# Side chains at the interface of a minibinder

The target is the methylmalonic aciduria and homocystinuria type D protein of Gloeothece, or possibly one domain of it.

Target sequence: MNMEVQISVHPPTDYVKTNFKNFLPDWSSPRVSVIIVLQRSQLPLNNQGTEVEKEKSRLRKRFIYFGCALSRALDEKGFVTDLLDPRSGYALFSNQGTQTHDDSRVVNQLLKIPIIENSLCKPLVHPSWGTAVYPGILMSTAQAETIRPLMEKVALNKGWKI

Starting binder: MSRREFLERILERFREVLKDLIKEAREDDDDDDDEELRREMERIYEEAKDELLEFAENDGDDEEIDRLIRRLRRDSVLKVLELDDDDDD

Folding the sequences together gives this model.
Amino acid sequence: MNMEVQISVHPPTDYVKTNFKNFLPDWSSPRVSVIIVLQRSQLPLNNQGTEVEKEKSRLRKRFIYFGCALSRALDEKGFVTDLLDPRSGYALFSNQGTQTHDDSRVVNQLLKIPIIENSLCKPLVHPSWGTAVYPGILMSTAQAETIRPLMEKVALNKGWKI
Amino acid sequence: MSRREFLERILERFREVLKDLIKEAREDDDDDDDEELRREMERIYEEAKDELLEFAENDGDDEEIDRLIRRLRRDSVLKVLELDDDDDD
Repeated sequence: MNMEVQISVHPPTDYVKTNFKNFLPDWSSPRVSVIIVLQRSQLPLNNQGTEVEKEKSRLRKRFIYFGCALSRALDEKGFVTDLLDPRSGYALFSNQGTQTHDDSRVVNQLLKIPIIENSLCKPLVHPSWGTAVYPGILMSTAQAETIRPLMEKVALNKGWKI
Repeated sequence: MSRREFLERILERFREVLKDLIKEAREDDDDDDDEELRREMERIYEEAKDELLEFAENDGDDEEIDRLIRRLRRDSVLKVLELDDDDDD
């Protein structure tokens, strides 16, 4: 069964711009596109446990596979693109920064998806999926009009239902 | 710290990323499959490491090295994901 996914492209928030050198110290400018990938999980992700961790690991692999393919396509067009590891919050391919990226905060700021604030893990509450949502973030020097057709092509090639 | 020592340190973190990607490929029911996946991951990592260090020793500038690092890491991750991703189907 194809996984439901929502993918969108945005300018950076003040949080991203202010902390950019701490996330991506080797990148010269915070003028980037922020790519949000939301995957629907098979179970709610707001609890702890072995089943939740297995599901998070599965979705992380799917995100990384998608992000590698998109990064390769954008690299071929002369743009720098990287993933922020949803597990660690550090860049996956670029040199590690001094600060972890808060994916839920950025998703909340850009998509207005609520966060459960009194939880240690701060899960998102998706309007259609509840807490069964796994966020992933890429950053790219490409503009949104270049990214959108490529991200749609990559998602379709992976059999994603977007 | 020398350029080589710096590159070796950042490559070690990347090796951990590759290990995370394969640790769920097989759990504990077939030691041969786990051993083979681990060997292939190590081969992929060592090939990427050798290419990077050779390029850095042949006067690659910092920007070219950074681009090569990202490409090699991305390609290594893709190769490892393909090992895990149902070649047996």

All structures and effects on binding described here were computed rather than measured.

## Helix 3 and its neighbours

Trial 1 made R70E and L81F in helix 3 of the starting binder, the first parent. Arg70 had packed against the target's Val80 and Phe93, and Leu81 against its Ile64 and Tyr65. The variant was predicted to be a far weaker binder. It had no reliable pose, so neither charge reversal nor added bulk could be singled out.

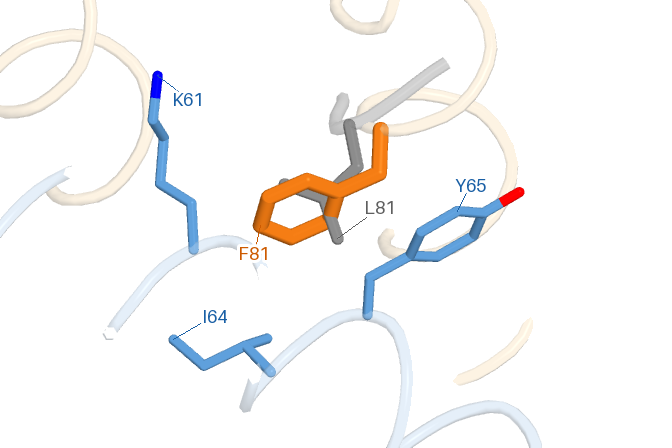
L81F beside target Lys61, Ile64 and Tyr65, with the old side chain gray, the new one orange and target residues blue. Here and below, any dashes link polar atoms that lie close in one sampled model; the text follows the consensus of the predictions, so the two can differ.

Trial 2 combined F14V, R74E and L81Y. Phe14, in helix 1, had grazed target Leu92; Arg74 had lain against target Cys68, Ser71, Arg72 and Phe93 and paired with target Asp75; Leu81 was as before. Predicted affinity worsened greatly, again without a trustworthy pose. Glu74 may have been repelled by that aspartate, or a ring may have crowded position 81.

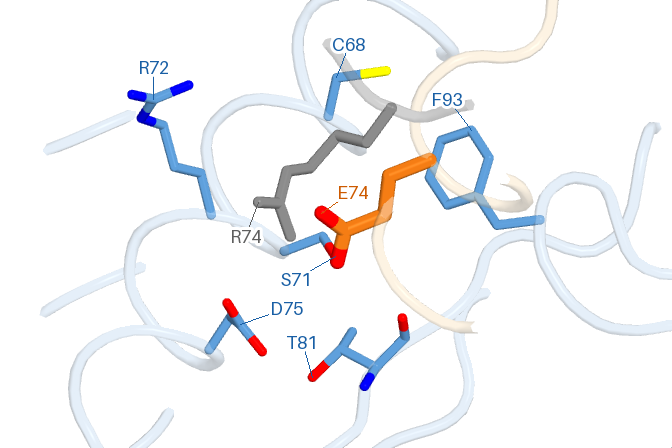
R74E, laid onto the parent's pose, near target Ser71, Arg72, Asp75 and Phe93.

Trial 3 introduced E27T and R73K. Glu27, in a loop, had no lasting target contact, whereas Arg73 in helix 3 had packed on target Phe93 and hydrogen-bonded to the backbone of Phe93 and Ser94. The edits tightened modelled binding and were carried forward. Lys73 kept only the Phe93 interactions, and Thr27 made none, so the contacts did not explain the gain.

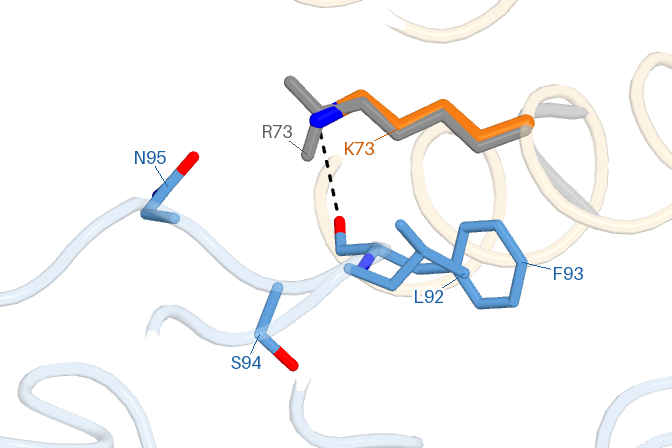
R73K beside target Phe93 and Ser94.

Trial 4 tried F14E and E82F. Phe14 had brushed target Phe93, and Glu82 in helix 3 had brushed target Tyr65. Computed affinity declined steeply, and no dependable pose emerged. A charge replacing a hydrophobic ring might have disturbed the binder's own packing, though the edits were not tested separately.

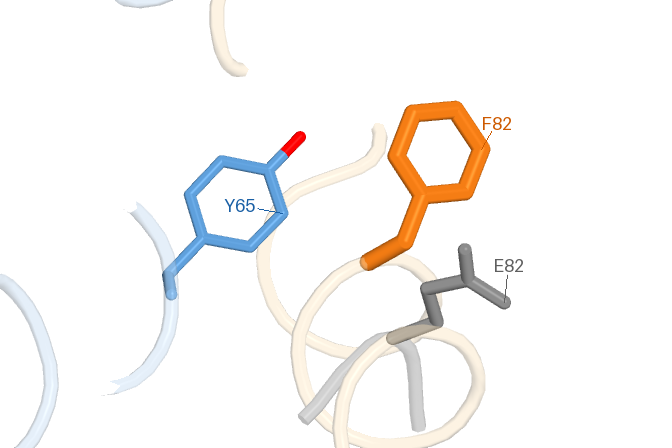
E82F next to target Tyr65.

Trial 5 made R74Y and D85M in helix 3. Arg74 had paired with target Asp75 but also lain against target Arg72, while the binder's Asp85 had scarcely reached target Tyr65. The variant showed better predicted binding and became the parent. Tyr74 packed on target Ser71, Arg72, Asp75 and Phe93 and hydrogen-bonded to the backbone of Thr81. Met85 packed on target Arg62 and Tyr65, and the binder's Arg70 took over the salt bridge to Asp75. A neutral ring probably suited this patch of mixed charge, and methionine offered more nonpolar surface, but the credit was shared.

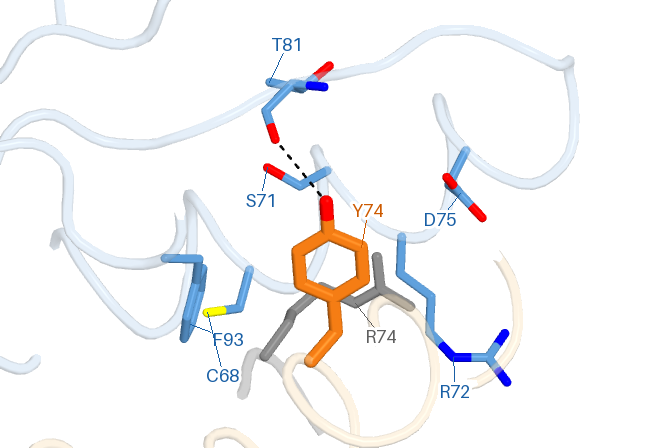
R74Y among target Ser71, Arg72, Asp75, Thr81 and Phe93.

## Helix 1, the loop and the face around target Tyr65

Trial 6 combined F14M, L21H and L78M. Phe14 had packed on target Phe93, Leu21 in helix 1 had skimmed target Arg60, Lys61 and Ile64, and Leu78 in helix 3 had rested on target Tyr65, Cys68 and Ala69. This variant was modelled as a much weaker binder. Met78 kept its partners, but Met14 lost contact and His21 moved to target Leu92 and Phe93. The pose shifted and the binder's Asp20 lost its salt bridges, suggesting that helix 1 had been displaced.

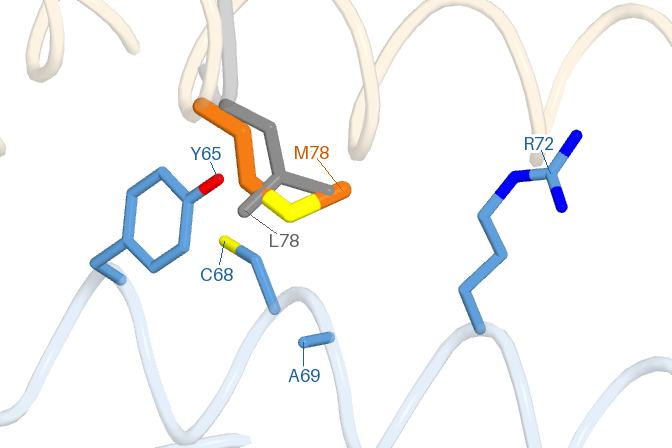
L78M against target Tyr65, Cys68 and Ala69.

Trial 7 made R13E, Y45W and L81V. Arg13 in helix 1 had hydrogen-bonded to the backbone of target Ser94 and packed on Asn95 and Gln96. Tyr45 in helix 2 had no steady target contact, and Leu81 had covered target Lys61, Ile64 and Tyr65. Predicted affinity worsened. Neither Glu13 nor Trp45 engaged the target, and Val81 reached only Tyr65. Shorter side chains at 13 and 81 plausibly left gaps.

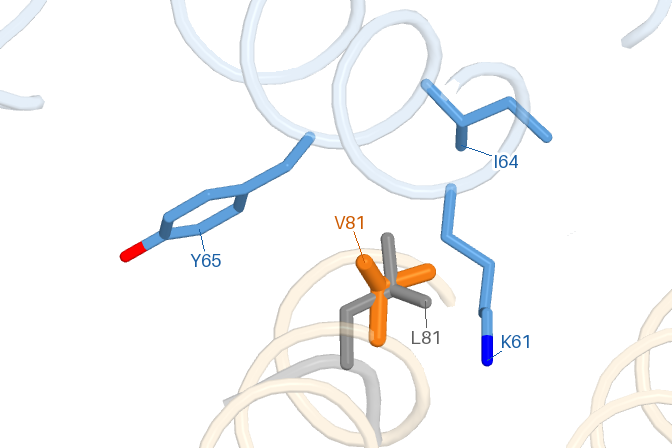
L81V facing target Lys61, Ile64 and Tyr65.

Trial 8 paired E24L with L78F. The loop's Glu24 had hydrogen-bonded to target Ser57 and formed salt bridges with Arg60 and Arg87, while Leu78 had sat on target Tyr65, Cys68 and Ala69. The edits greatly loosened computed binding. Leu24 packed on Ser57 and Arg60 without those polar bonds, and Phe78 extended to target Arg72. The binder's Lys73 and Tyr74 lost their hydrogen bonds to the target backbone, perhaps because the larger ring nudged helix 3.

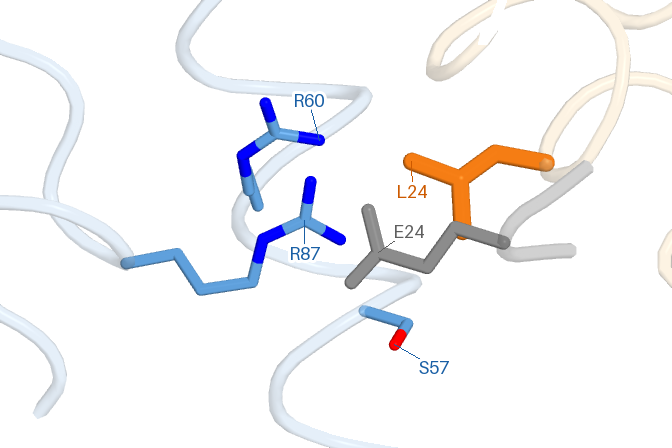
E24L near target Ser57, Arg60 and Arg87.

Trial 9 made R70K and M85Q. Arg70 had paired with target Asp75, and Met85 had packed on target Arg62 and Tyr65. Predicted affinity declined sharply. Lys70 touched Asp75 without a salt bridge, Gln85 had no steady partner, and the binder's Lys73 and Tyr74 again lost their hydrogen bonds. Lysine's shorter reach or glutamine's polarity may have been enough to unsettle the helix.

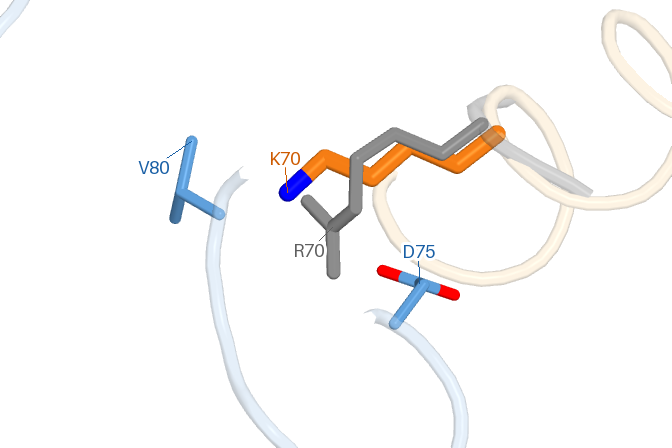
R70K beside target Asp75 and Val80.

Trial 10 combined D20Q, E24L and L81D. Asp20 and Glu24 had each paired with target Arg60 and Arg87, and Leu81 had covered target Lys61, Ile64 and Tyr65. The variant showed far poorer modelled binding. Gln20 hydrogen-bonded to Arg60, Leu24 lay on Ser57 and Lys61, and Asp81 touched Tyr65 and paired with target Lys158. That new salt bridge apparently could not offset the lost charge pairs and nonpolar packing.

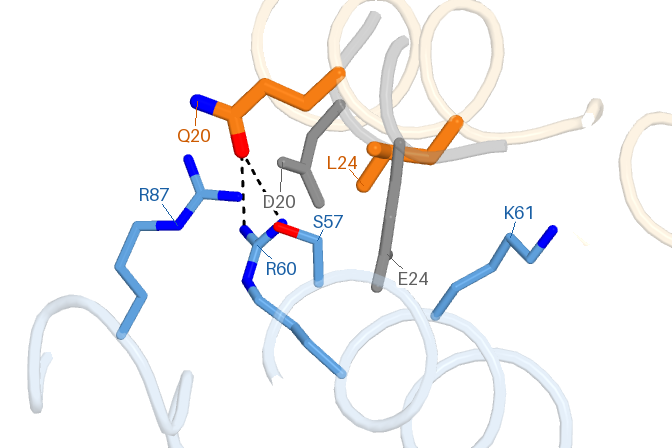
E24L and D20Q near target Ser57, Arg60, Lys61 and Arg87, with the old binder laid onto the new pose.

Trial 11 made L21H and D84S. Leu21 had lightly touched target Arg60, Lys61 and Ile64, and Asp84 in helix 3 had paired with target Lys61. The variant was predicted to be a far weaker binder. Ser84 made no steady contact, and His21 turned to target Leu92. As in trial 6, the binder's Asp20 lost its salt bridges, hinting that histidine at 21 misaligned helix 1.

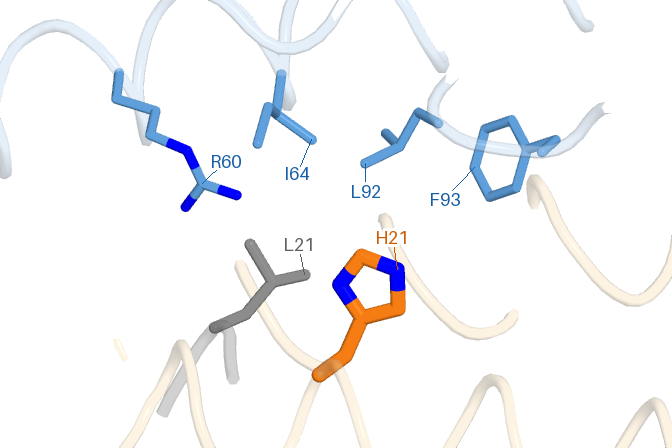
L21H among target Arg60, Ile64, Leu92 and Phe93.

Trial 12 introduced E24S, A25S and V77A. Glu24 had engaged target Ser57, Arg60 and Arg87, its loop neighbour Ala25 had touched target Lys61, and Val77 in helix 3 had packed on target Cys68 and Phe93. Computed affinity improved, and all three edits entered the parent. Ser24 had no steady contact, Ser25 moved to target Lys54, and Ala77 only grazed its partners. Meanwhile the binder's Leu21 settled on target Ile64, and its Arg71 on target Arg72. Smaller side chains may have allowed closer seating; Glu24's salt bridges were evidently dispensable here.

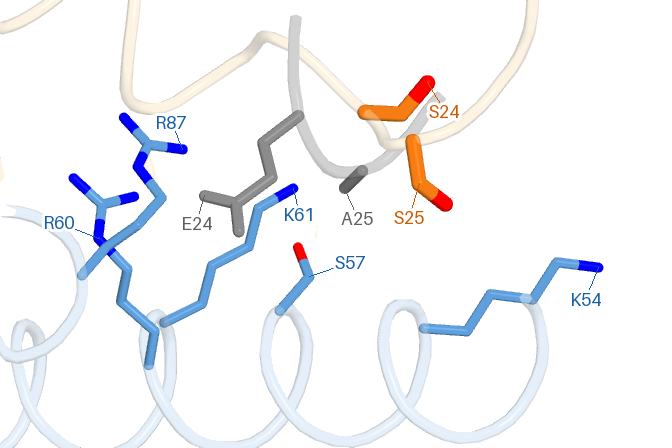
E24S and A25S near target Lys54, Ser57, Arg60, Lys61 and Arg87.

## Charged residues along the interface

Trial 13 made S2T, Y74R and M85D, the last two restoring starting residues. Ser2 had no steady target contact, Tyr74 had spanned target Ser71, Arg72, Asp75, Thr81 and Phe93, and Met85 had rested on target Arg62 and Tyr65. The edits loosened predicted binding, and the pose shifted. Thr2 stayed clear, Arg74 reclaimed the Asp75 salt bridge while the binder's Arg70 lost it, and the binder's Asp85 hydrogen-bonded to Tyr65. This supported Tyr74 and Met85 as a pair without separating them.

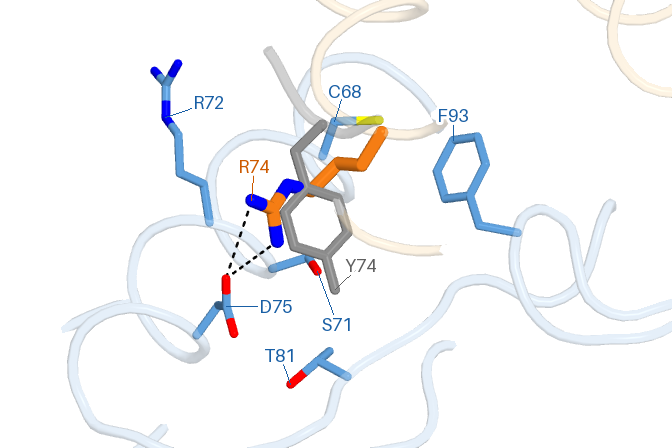
Y74R among target Ser71, Arg72, Asp75, Thr81 and Phe93.

Trial 14 combined R71M, L81I and D84I in helix 3. Arg71 had paired with target Asp75 while lying against the like-charged Arg72. Leu81 had covered target Lys61, Ile64 and Tyr65, and Asp84 had paired with Lys61. Modelled affinity declined. Met71 and Ile84 packed on their old partners, while Ile81 missed Lys61. Nonpolar contact seemed a poor trade for the charge pairs, even though the binder's Asp88 now paired with Lys61.

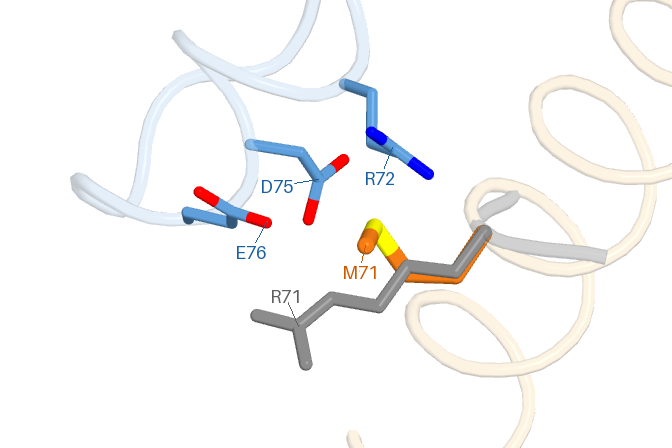
R71M beside target Arg72, Asp75 and Glu76.

Trial 15 made D20W and D84Q. Asp20 had paired with target Arg60 and Arg87, close to target Asp85, and Asp84 had paired with target Lys61. The variant showed poorer predicted binding. Trp20 spread across target Arg60, Ile64, Asp85 and Leu92, while Gln84 hardly reached Lys61. These basic target residues probably favored acidic partners over extra surface.

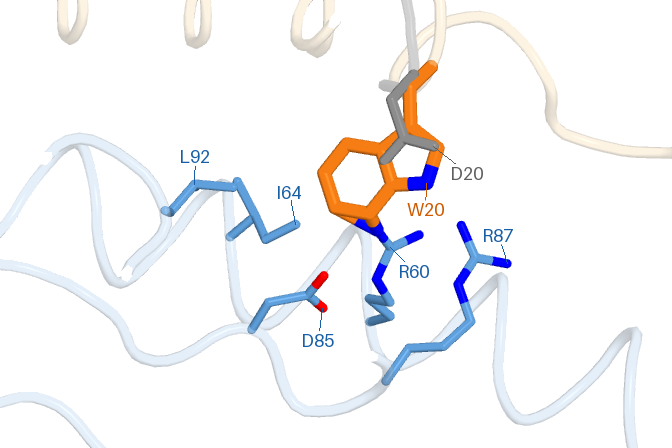
D20W among target Arg60, Ile64, Asp85, Arg87 and Leu92.

## Binder position 78 and the loop

Trial 16 paired S25L with L78Q. Ser25 had touched target Lys54, and Leu78 had rested on target Tyr65, Cys68 and Ala69. The variant was computed to be a much weaker binder. Gln78 kept those partners, but Leu25 moved to target Lys61, and the binder's Phe14, Val17 and Leu21 lost packing on target Phe93, Leu92 and Ile64 respectively. The bulkier loop residue may have pried helix 1 away.

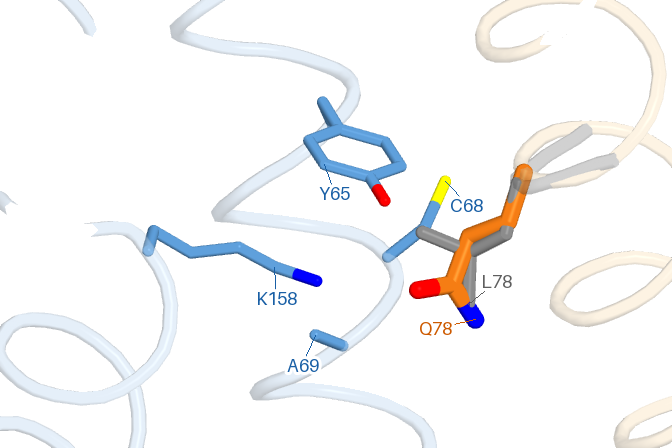
L78Q near target Tyr65, Cys68 and Ala69.

Trial 17 combined L78Q with D75G. Leu78 was as before, and the binder's Asp75 had formed a salt bridge with target Arg72. Predicted affinity was roughly maintained, and the parent stayed. Gly75 barely reached Arg72, but Gln78 hydrogen-bonded to it and kept leucine's packing, possibly compensating. Glutamine was thus tolerable here, pointing toward S25L as the problem in trial 16.

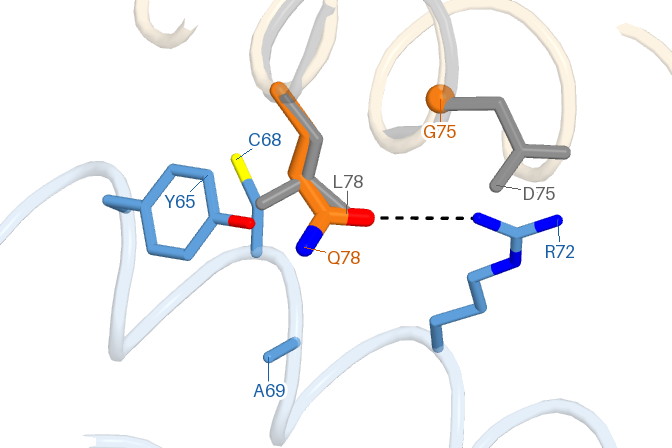
L78Q and D75G near target Tyr65, Cys68, Ala69 and Arg72.

Trial 18 made R26I and L78W. The loop's Arg26 had sat near the like-charged target Lys54, and Leu78 on target Tyr65, Cys68 and Ala69. The edits greatly loosened modelled binding. Ile26 had no steady contact, and Trp78 hydrogen-bonded to Tyr65 but lost Cys68. As with phenylalanine, the ring may have been too bulky, although neither was tested alone.

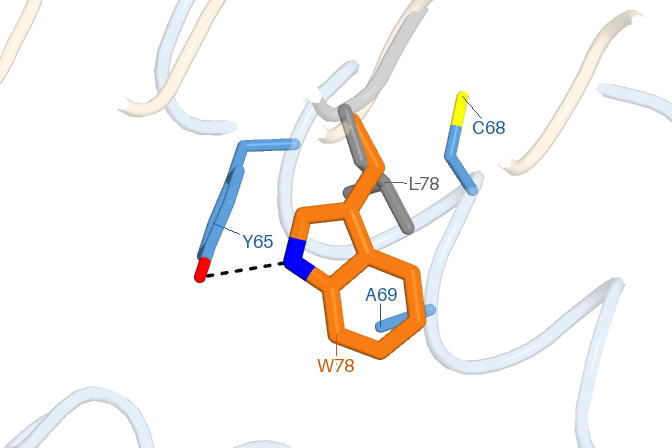
L78W against target Tyr65, Cys68 and Ala69.

## The whole interface

The best design came from trial 12 and carried E24S, A25S, E27T, R73K, R74Y, V77A and D85M. It was predicted to bind far better than the starting binder, with a confidently modelled interface.

Final binder: MSRREFLERILERFREVLKDLIKSSRTDDDDDDDEELRREMERIYEEAKDELLEFAENDGDDEEIDRLIRRLKYDSALKVLELDMDDDD

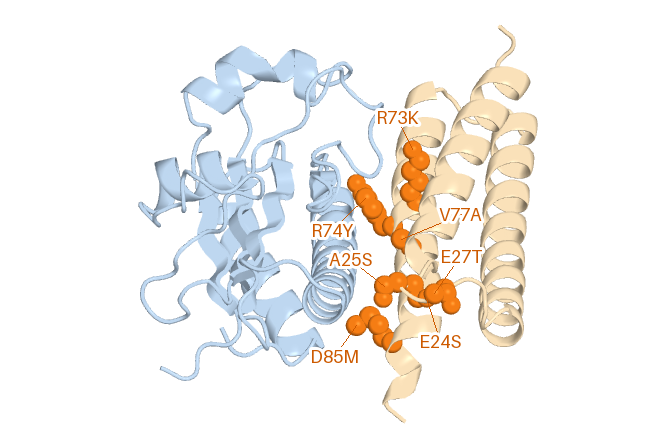
The final complex, with the target pale blue, the binder pale orange and side chains that differ from the start as orange spheres.

Since edits always came in groups, preferences at single positions remained inferences. The predictions favored helix 3 as the main contact surface, with Tyr74 beside target Arg72 and Phe93, Lys73 bonding to that phenylalanine's backbone, and Leu78, Leu81 and Met85 around target Tyr65. In helix 1 they favored nonpolar Phe14, Val17 and Leu21 against target Phe93, Leu92 and Ile64, with Arg13 reaching target Asn95.

Around this packing, the predictions favored complementary charges: binder Asp20 for target Arg60 and Arg87, binder Asp84 for target Lys61, and binder Arg70 and Arg71 for target Asp75. Small residues suited binder positions 24, 25 and 77. The changes to avoid, by the same predictions, were aromatic rings at 78, any tested replacement of Phe14 or Leu81, histidine at 21, leucine at 24 or 25, and loss of the acids at 20 and 84.